# Designing a minibinder against a DUF2262 domain

The target was a DUF2262 domain-containing protein from Gammaproteobacteria.

Target sequence: MFPFLKKALSGRNKPSIEIVHDRLGPMTFLESEGYWEAASGEVFHSIPGDASGPYPQSVQFILSKLAELDHYFDKCSEYLVSIASGWDSIPKGMAASELFQVSAISVDTADNREWEICFETRPEFRWIHIGLQFENEEILSNDIST

Starting binder sequence: DRLEHFRRYLALRRRFADLTPEEQAAVRAALRDPALRRLRDVFGGAAEAILARSRDIPAEPGLFVVRQDVP

This is the structural model for those sequences.
């Protein structure tokens, strides 16, 4: 479906299902995608679920990653610098924390095996988005988008 | 808008993963030249190296994503 057609239909046909989660705040179910979105904070989340709510095991997974965010940032930092090396739009010789900030942590699969940490360049740099895809504790791939 | 990009990025990434290998290859072939132009605009001299290492190019109008395996 083209984005414009989806936009034209969104406000008329289906009510949004919304909850307020005591730890993640307001959440919206994106029914066509099968995921709940938490986007009230600086770090966004997408969590699998159904119309009755996000899967509890995936919410707990996200909360555990947030509690260890510094650990996962450190784990990603060498990969982030390596990915960005040679980009004309990004200064050389800077630490990952000087270039990027965490923008999202999301779960892709109900068993939490596949999940992602997303990063954005800090505001003083050209905006670039990087997603690092995990299987359990291993970084497998990255997506670069703008 | 950060949130709009986040929604579109995830939807694209997840739908692309559901395509057959043949469909994925067709998307990559169709979008190679537009992706290179976008990558040159954003990344300058690194663009060809980024594209050469890419496994997939999930894309839709106004959104390009380049996927690379991490070594």
């Amino acid at each position: 479906m083209f984005p414009f057609l989806k936009k034209a239909l969104s406000g008329r046909n289906k009510p949004s299902i919304e909850i307020v989660h005591d730890r993640l705040g307001p959440m919206t179910f994106l029914e066509s995608e099968g995921y709940w979105e938490a986007a009230s904070g600086e770090v966004f989340h997408s969590i699998p679920g159904d119309a009755s709510g996000p899967y509890p095991q995936s919410v707990q997974f996200i909360l555990s990653k947030l509690a260890e965010l510094d650990h996962y940032f450190d784990k990603c930092s060498e990969y982030l610098v390596s990915i960005a090396s040679g980009w004309d739009s990004i200064p050389k010789g800077m630490a990952a924390s000087e270039l990027f900030q965490v923008s999202a942590i999301s779960v892709d699969t109900a068993d939490n095996r596949e999940w992602e940490i997303c990063f954005e360049t800090r505001p003083e740099f050209r905006w670039i988005h990087i997603g690092l895809q995990f299987e359990n504790e291993e970084i497998l791939s990255n997506d670069i988008s703008t | 808008d950060r949130l709009e990009h986040f929604r579109r990025y995830l939807a694209l990434r997840r739908r692309f993963a559901d395509l057959t290998p043949e469909e994925q290859a067709a998307v990559r072939a169709a979008l190679r030249d537009p992706a290179l132009r976008r990558l040159r605009d954003v990344f300058g001299g690194a663009a060809e190296a980024i594209l050469a290492r890419s496994r997939d190019i999930p894309a839709e109008p106004g959104l390009f994503v380049v996927r690379q395996d991490v070594p």

All structures and outcomes here came from computational prediction, and none was measured in an experiment.

## Helix 1 and the target's sheet

The first variant, p.Tyr9Asn, was predicted to bind far more weakly than the starting design. Tyr9, in the binder's first helix, had hydrogen-bonded to the target's Glu116, Gln133 and Asp143 and rested against its His129. Asn9 only grazed Asp143, the binder shifted, and its Asp41 lost hold of the target's Arg126. Asparagine can form hydrogen bonds too, but it probably lacked the reach and broad ring that suited this patch of sheet.

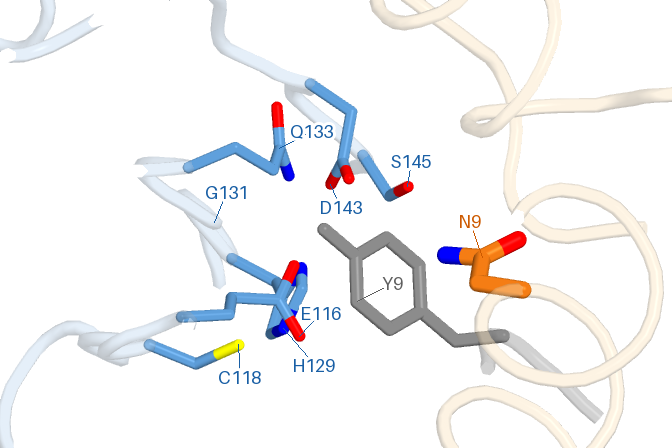
The p.Tyr9Asn change near target Glu116, His129, Gln133 and Asp143, with the old side chain gray, the new one orange and target residues blue. Only one of the repeated predictions is pictured each time, with dashes for its possible hydrogen bonds; the text goes by what most predictions agree on, which may be fewer bonds.

With p.Phe16His, further along the same helix, computed binding went up. Neither ring made a lasting contact with the target, and the only addition was between binder Arg13 and target Glu116, so the contacts offered little explanation. This variant became the parent sequence.

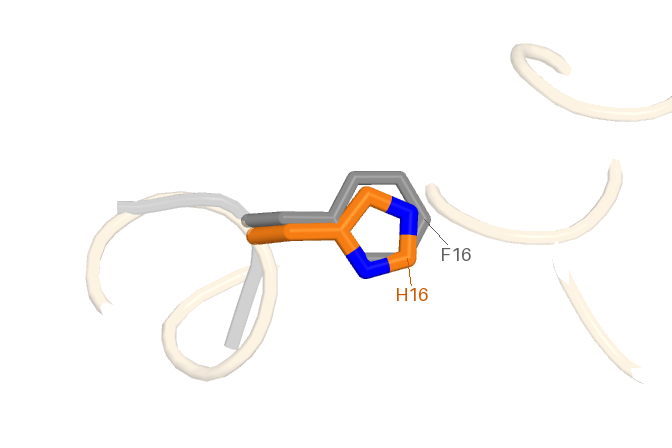
The p.Phe16His change, with no target residue close enough to be drawn.

## Strand 2 and helix 3

Predicted affinity decreased with p.Arg67Leu, in the binder's second strand. Arg67 had lain against the target's Asp143 and formed a salt bridge with it. Leucine kept the touch but had no charge to offer, which suggested that the ion pair was the valuable part. The change was dropped.

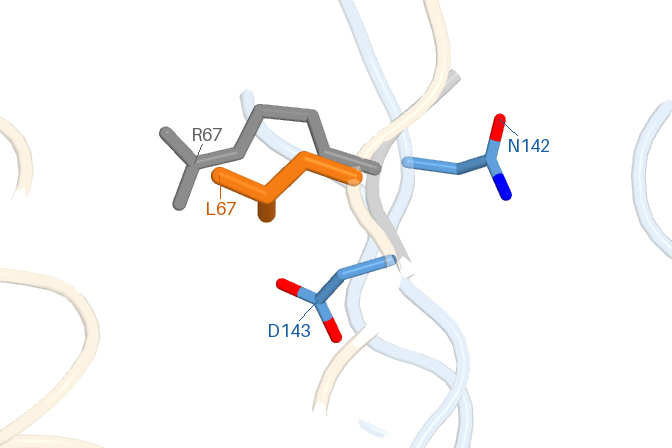
The p.Arg67Leu change beside target Asn142 and Asp143.

The p.Ile50Asp variant, altered in helix 3, was a much poorer predicted binder. Ile50 had only brushed the target's Trp87 and Ile144, and Asp50 made no persistent contact. Binder Arg38, Val42 and Phe43 also came away from target Thr146. One possible reading is that a charge in place of a hydrophobic side chain disturbed the packing that positioned these residues.

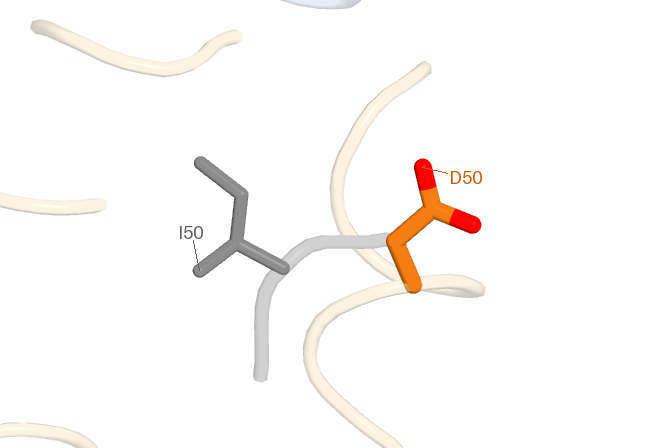
The p.Ile50Asp change, with the old binder laid onto the new pose and no target residue close enough to be drawn.

## Around the target's Trp127 and Arg126

Computed binding was essentially unchanged by p.His5Thr in helix 1. His5 had leaned on the target's Trp127 and His129 and hydrogen-bonded to its Ser145; the smaller threonine reached only Trp127. Elsewhere, binder Phe64 gained a backbone hydrogen bond with target Thr146, perhaps offsetting the loss.

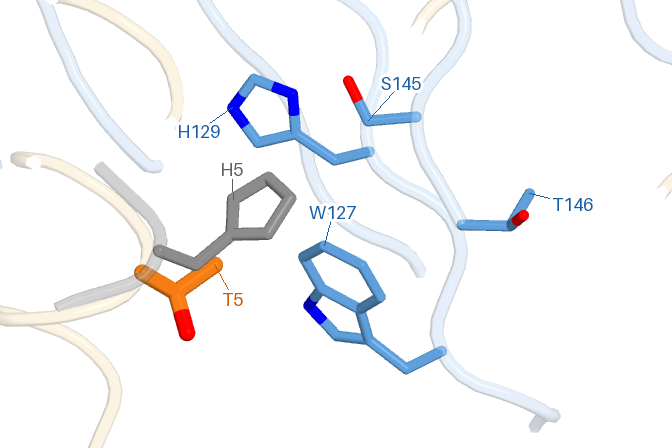
The p.His5Thr change near target Trp127, His129 and Ser145.

At the same position, p.His5Phe also left predicted affinity about level. The phenyl ring touched all of histidine's partners but could not hydrogen-bond to target Ser145. Together, these variants suggested that neither a ring nor that bond was essential here. The parent sequence kept His5.

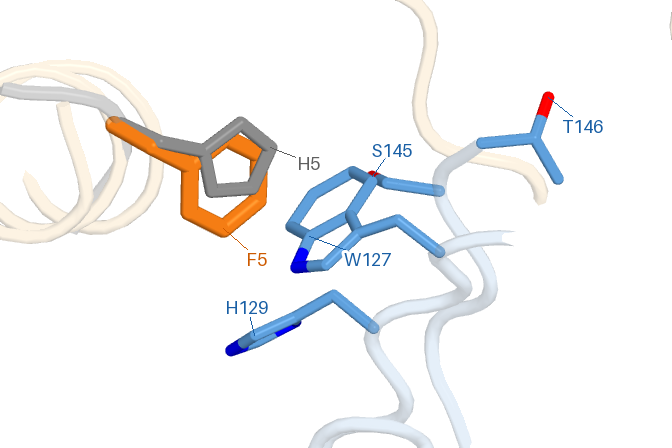
The p.His5Phe change near target Trp127, His129 and Ser145.

In helix 2, p.Val42Glu sent computed binding sharply down. Val42 had nestled against the target's Arg126, Ile128 and Thr146. The glutamate formed a salt bridge with Arg126 but lost Ile128, while neighboring binder Asp41 gave up its own bridge to that arginine. The variant thus seemed to swap one ion pair for another, at the cost of putting a charge in a site suited to nonpolar packing.

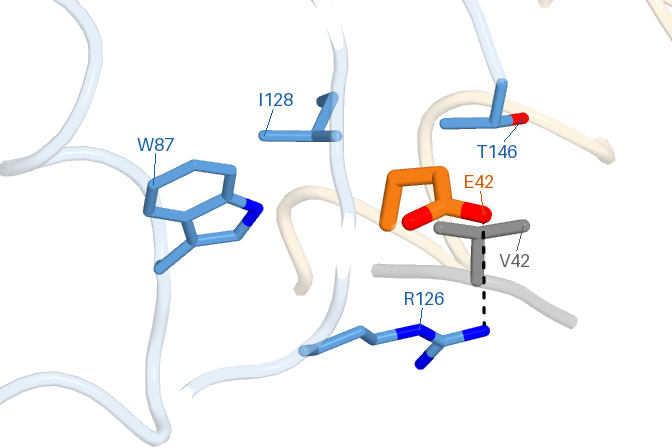
The p.Val42Glu change among target Trp87, Arg126, Ile128 and Thr146.

## Helix 2 and strand 1

The next variant combined p.Val27Gln in helix 2 with p.Pro58Val in strand 1, and it was predicted to bind more tightly. Neither position held a steady target contact before or after. Elsewhere, binder Phe64 gained a backbone hydrogen bond with target Thr146, and binder Ile50 settled against target Trp87. Valine generally suits a strand better than proline does, so the effect may have come through the binder's fold, but neither change could be credited alone. Both entered the parent sequence.

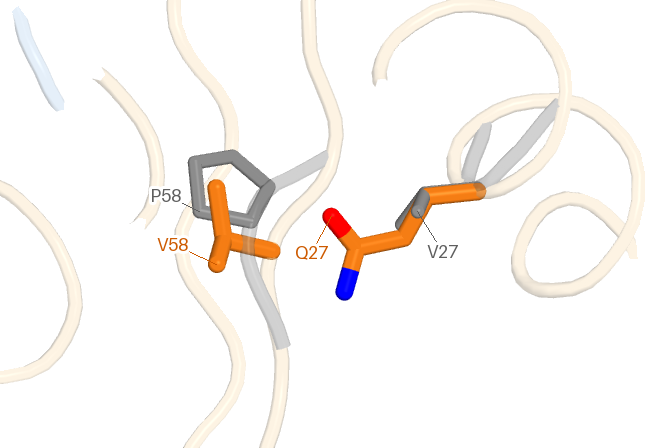
The p.Val27Gln and p.Pro58Val changes, with no target residue close enough to be drawn.

Predicted affinity increased again with p.Val58Met. The longer, flexible methionine just reached the target's Asp143, which valine had not. Helix 1 contacts also rearranged: binder Leu3 met target Glu37 and binder Leu10 met target Tyr35, while binder His5 lost its bond to target Ser145. So light a touch at position 58 hardly explained the gain, which may have been indirect. Met58 was carried forward.

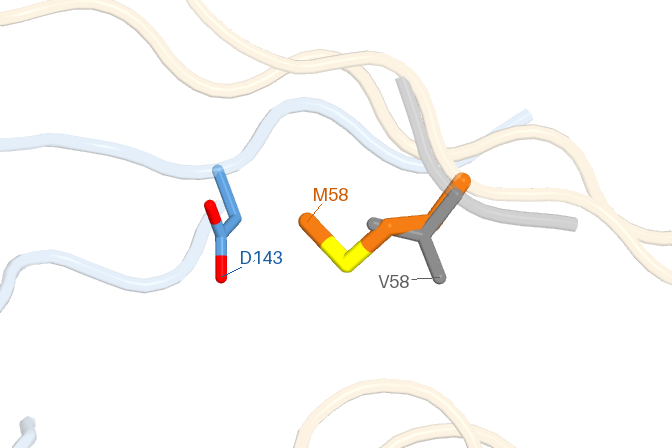
The p.Val58Met change beside target Asp143.

## Along helix 1

The p.Arg14Lys variant was about as good a predicted binder as the parent sequence. Arg14, which had paired with the target's Asp108 in the starting design, by now formed a salt bridge with its Glu33. Lysine kept the positive charge but made only glancing contact with Glu33, suggesting that this bridge contributed little. Arg14 stayed.

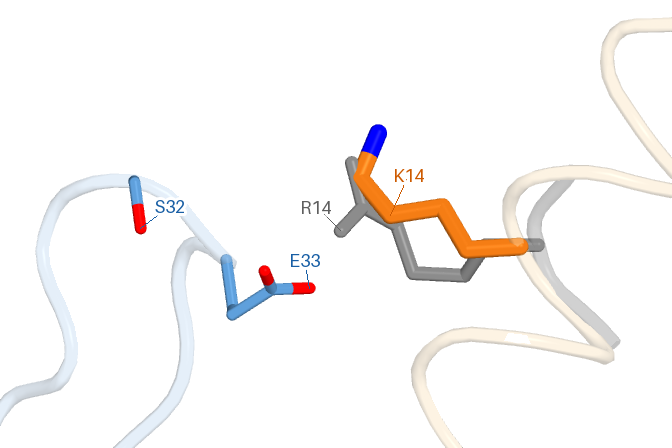
The p.Arg14Lys change near target Ser32 and Glu33.

When p.Arg2Asn and p.Tyr9Ser were made together, computed binding went down. Arg2 had formed salt bridges with the target's Glu42 and Glu120 and lain against its Phe44; Asn2 instead hydrogen-bonded to Glu120 and Trp127. Ser9 lost the tyrosine's hydrogen bonds and scarcely reached target His129. The result agreed with the earlier cost of shortening Tyr9, although the share due to each change could not be separated. Neither was kept.

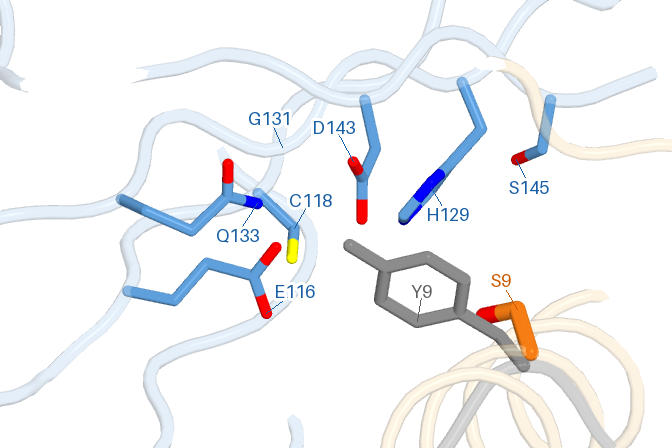
The p.Tyr9Ser change near target Glu116, His129, Gln133 and Asp143.

The p.Leu3Arg change made no clear difference to predicted affinity and was not retained. Leu3 had touched the target's Glu37 and Phe44. Arginine kept Phe44, plausibly through the nonpolar stem of its side chain, but formed no salt bridge with Glu37. An opposite charge nearby did not guarantee an ion pair.

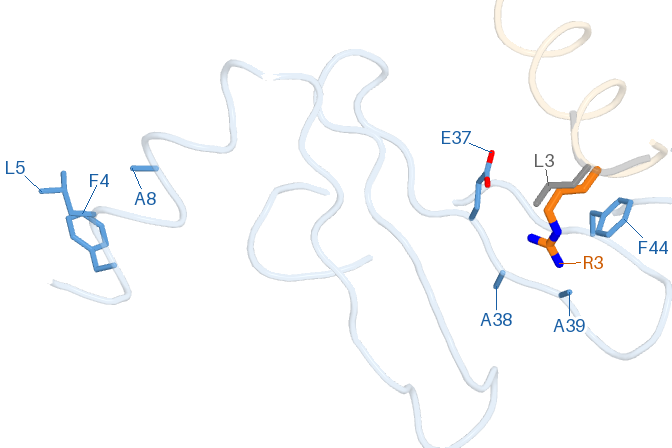
The p.Leu3Arg change near target Glu37, Ala39 and Phe44.

## Around the target's C-terminal strand

Computed binding held steady with p.Arg38Ser in helix 2. Arg38 had hydrogen-bonded to the target's Thr146 but also sat close to the like charge of its Arg126. Serine removed that pairing of like charges and kept only a faint contact with Thr146, so relief and loss may have canceled. The parent sequence remained as it was.

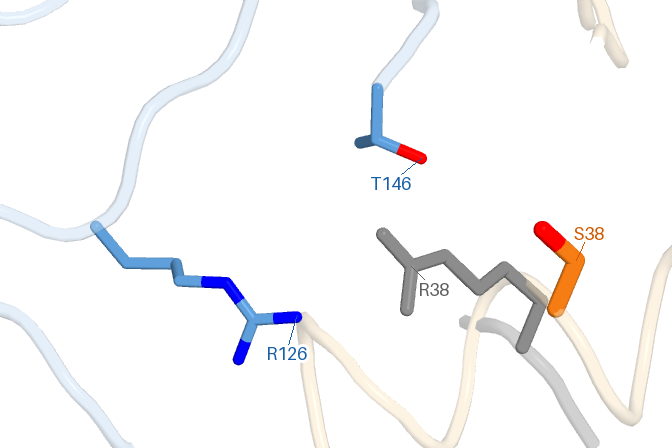
The p.Arg38Ser change near target Arg126 and Thr146.

A variant carrying p.Ala11Gly in helix 1 and p.Arg67Met in strand 2 was predicted to bind more weakly and was set aside. Ala11's slight contact with target Glu33 disappeared. Met67, like leucine before it, touched target Asp143 without a salt bridge. That repeated pattern pointed to the charge, but glycine tends to destabilize helices and could also have contributed.

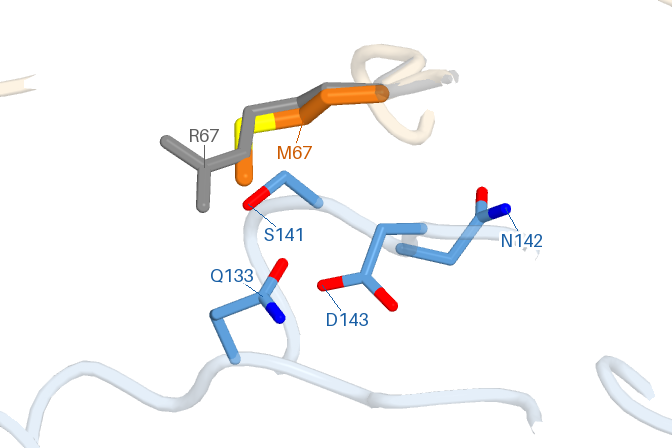
The p.Arg67Met change near target Gln133, Ser141, Asn142 and Asp143.

Predicted affinity scarcely moved with p.Phe43Ile in helix 2. Phe43 had spanned the target's Trp87, Ile128, Ile144 and Thr146. Of these, isoleucine kept only Trp87, and it gained a backbone hydrogen bond to target Asp88 as binder Gly45 lost one. A smaller hydrophobic side chain apparently sufficed, though Phe43 stayed in the parent sequence.

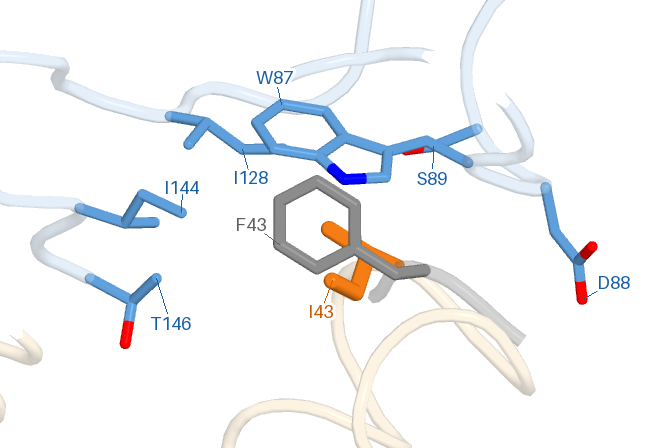
The p.Phe43Ile change among target Trp87, Asp88, Ile128, Ile144 and Thr146.

The p.Val66Phe variant, in strand 2, was neither a better nor a poorer predicted binder, and it was not adopted. Both residues made the same backbone hydrogen bond with the target's Ile144. Strand pairing uses main-chain atoms, which probably explained why a much larger side chain was tolerated.

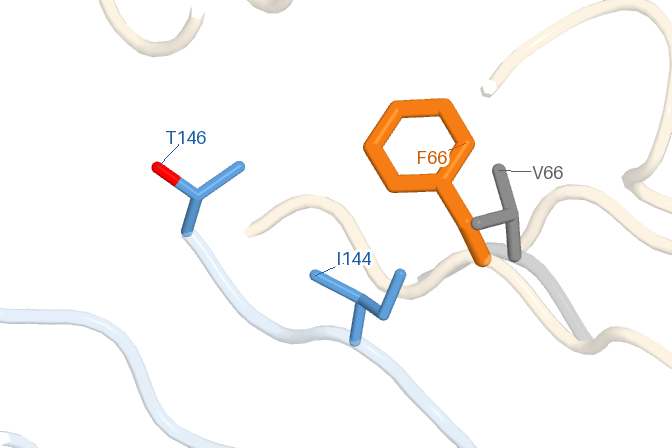
The p.Val66Phe change near target Ile144 and Thr146.

## The start of helix 1

With p.Leu3Gln, computed binding stayed about the same, and leucine was retained. Like arginine, glutamine kept the contact with target Phe44 and lost the one with Glu37. Position 3 therefore appeared to accept polar side chains long enough to lie against the ring.

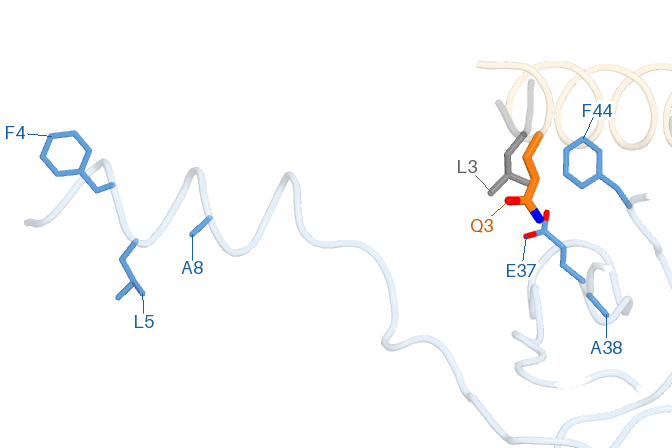
The p.Leu3Gln change near target Glu37, Ala38 and Phe44.

## What the predictions favor

The best design carried p.Phe16His, p.Val27Gln and p.Pro58Met, the last reached by way of valine. It had a confidently modelled interface and was predicted to bind far more tightly than the starting design.

Final binder sequence: DRLEHFRRYLALRRRHADLTPEEQAAQRAALRDPALRRLRDVFGGAAEAILARSRDIMAEPGLFVVRQDVP

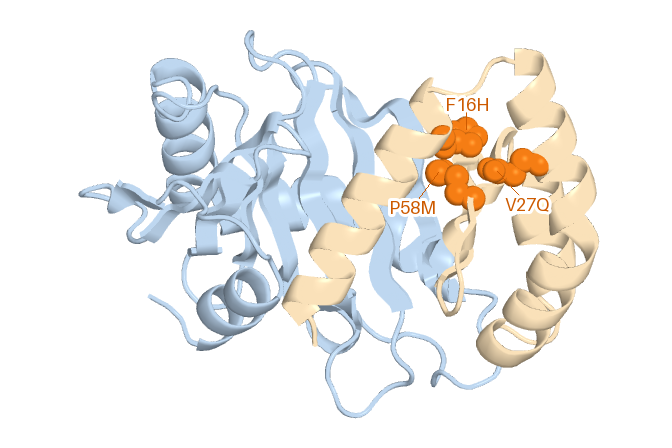
The final complex, with the target pale blue, the binder pale orange and the side chains that differ from the start shown as orange spheres.

The predictions favored a helix laid across the target's sheet, with tyrosine at binder position 9 reaching target Glu116, Gln133 and Asp143. Around it, binder Phe6 covered target Phe44 and Ala104, while binder Arg2, Arg7 and Arg13 paired with acidic target residues, although none of these was tested alone. Binder strand 2 ran along target residues 140 to 146 through backbone hydrogen bonds, and the predictions favored arginine at position 67, opposite target Asp143. Near target Trp87 and Ile128, they favored hydrophobic side chains: valine at 42, phenylalanine or isoleucine at 43, and isoleucine at 50.

Binder positions 3, 5, 14, 38 and 66 tolerated the replacements tried without a predicted gain. The gains came from positions 16 and 58, and possibly 27, all with little or no target contact, so residues outside the interface deserved attention too. The predictions argued against a short side chain at 9, an uncharged one at 67, and an acidic one at 42 or 50, even where it offered a new salt bridge.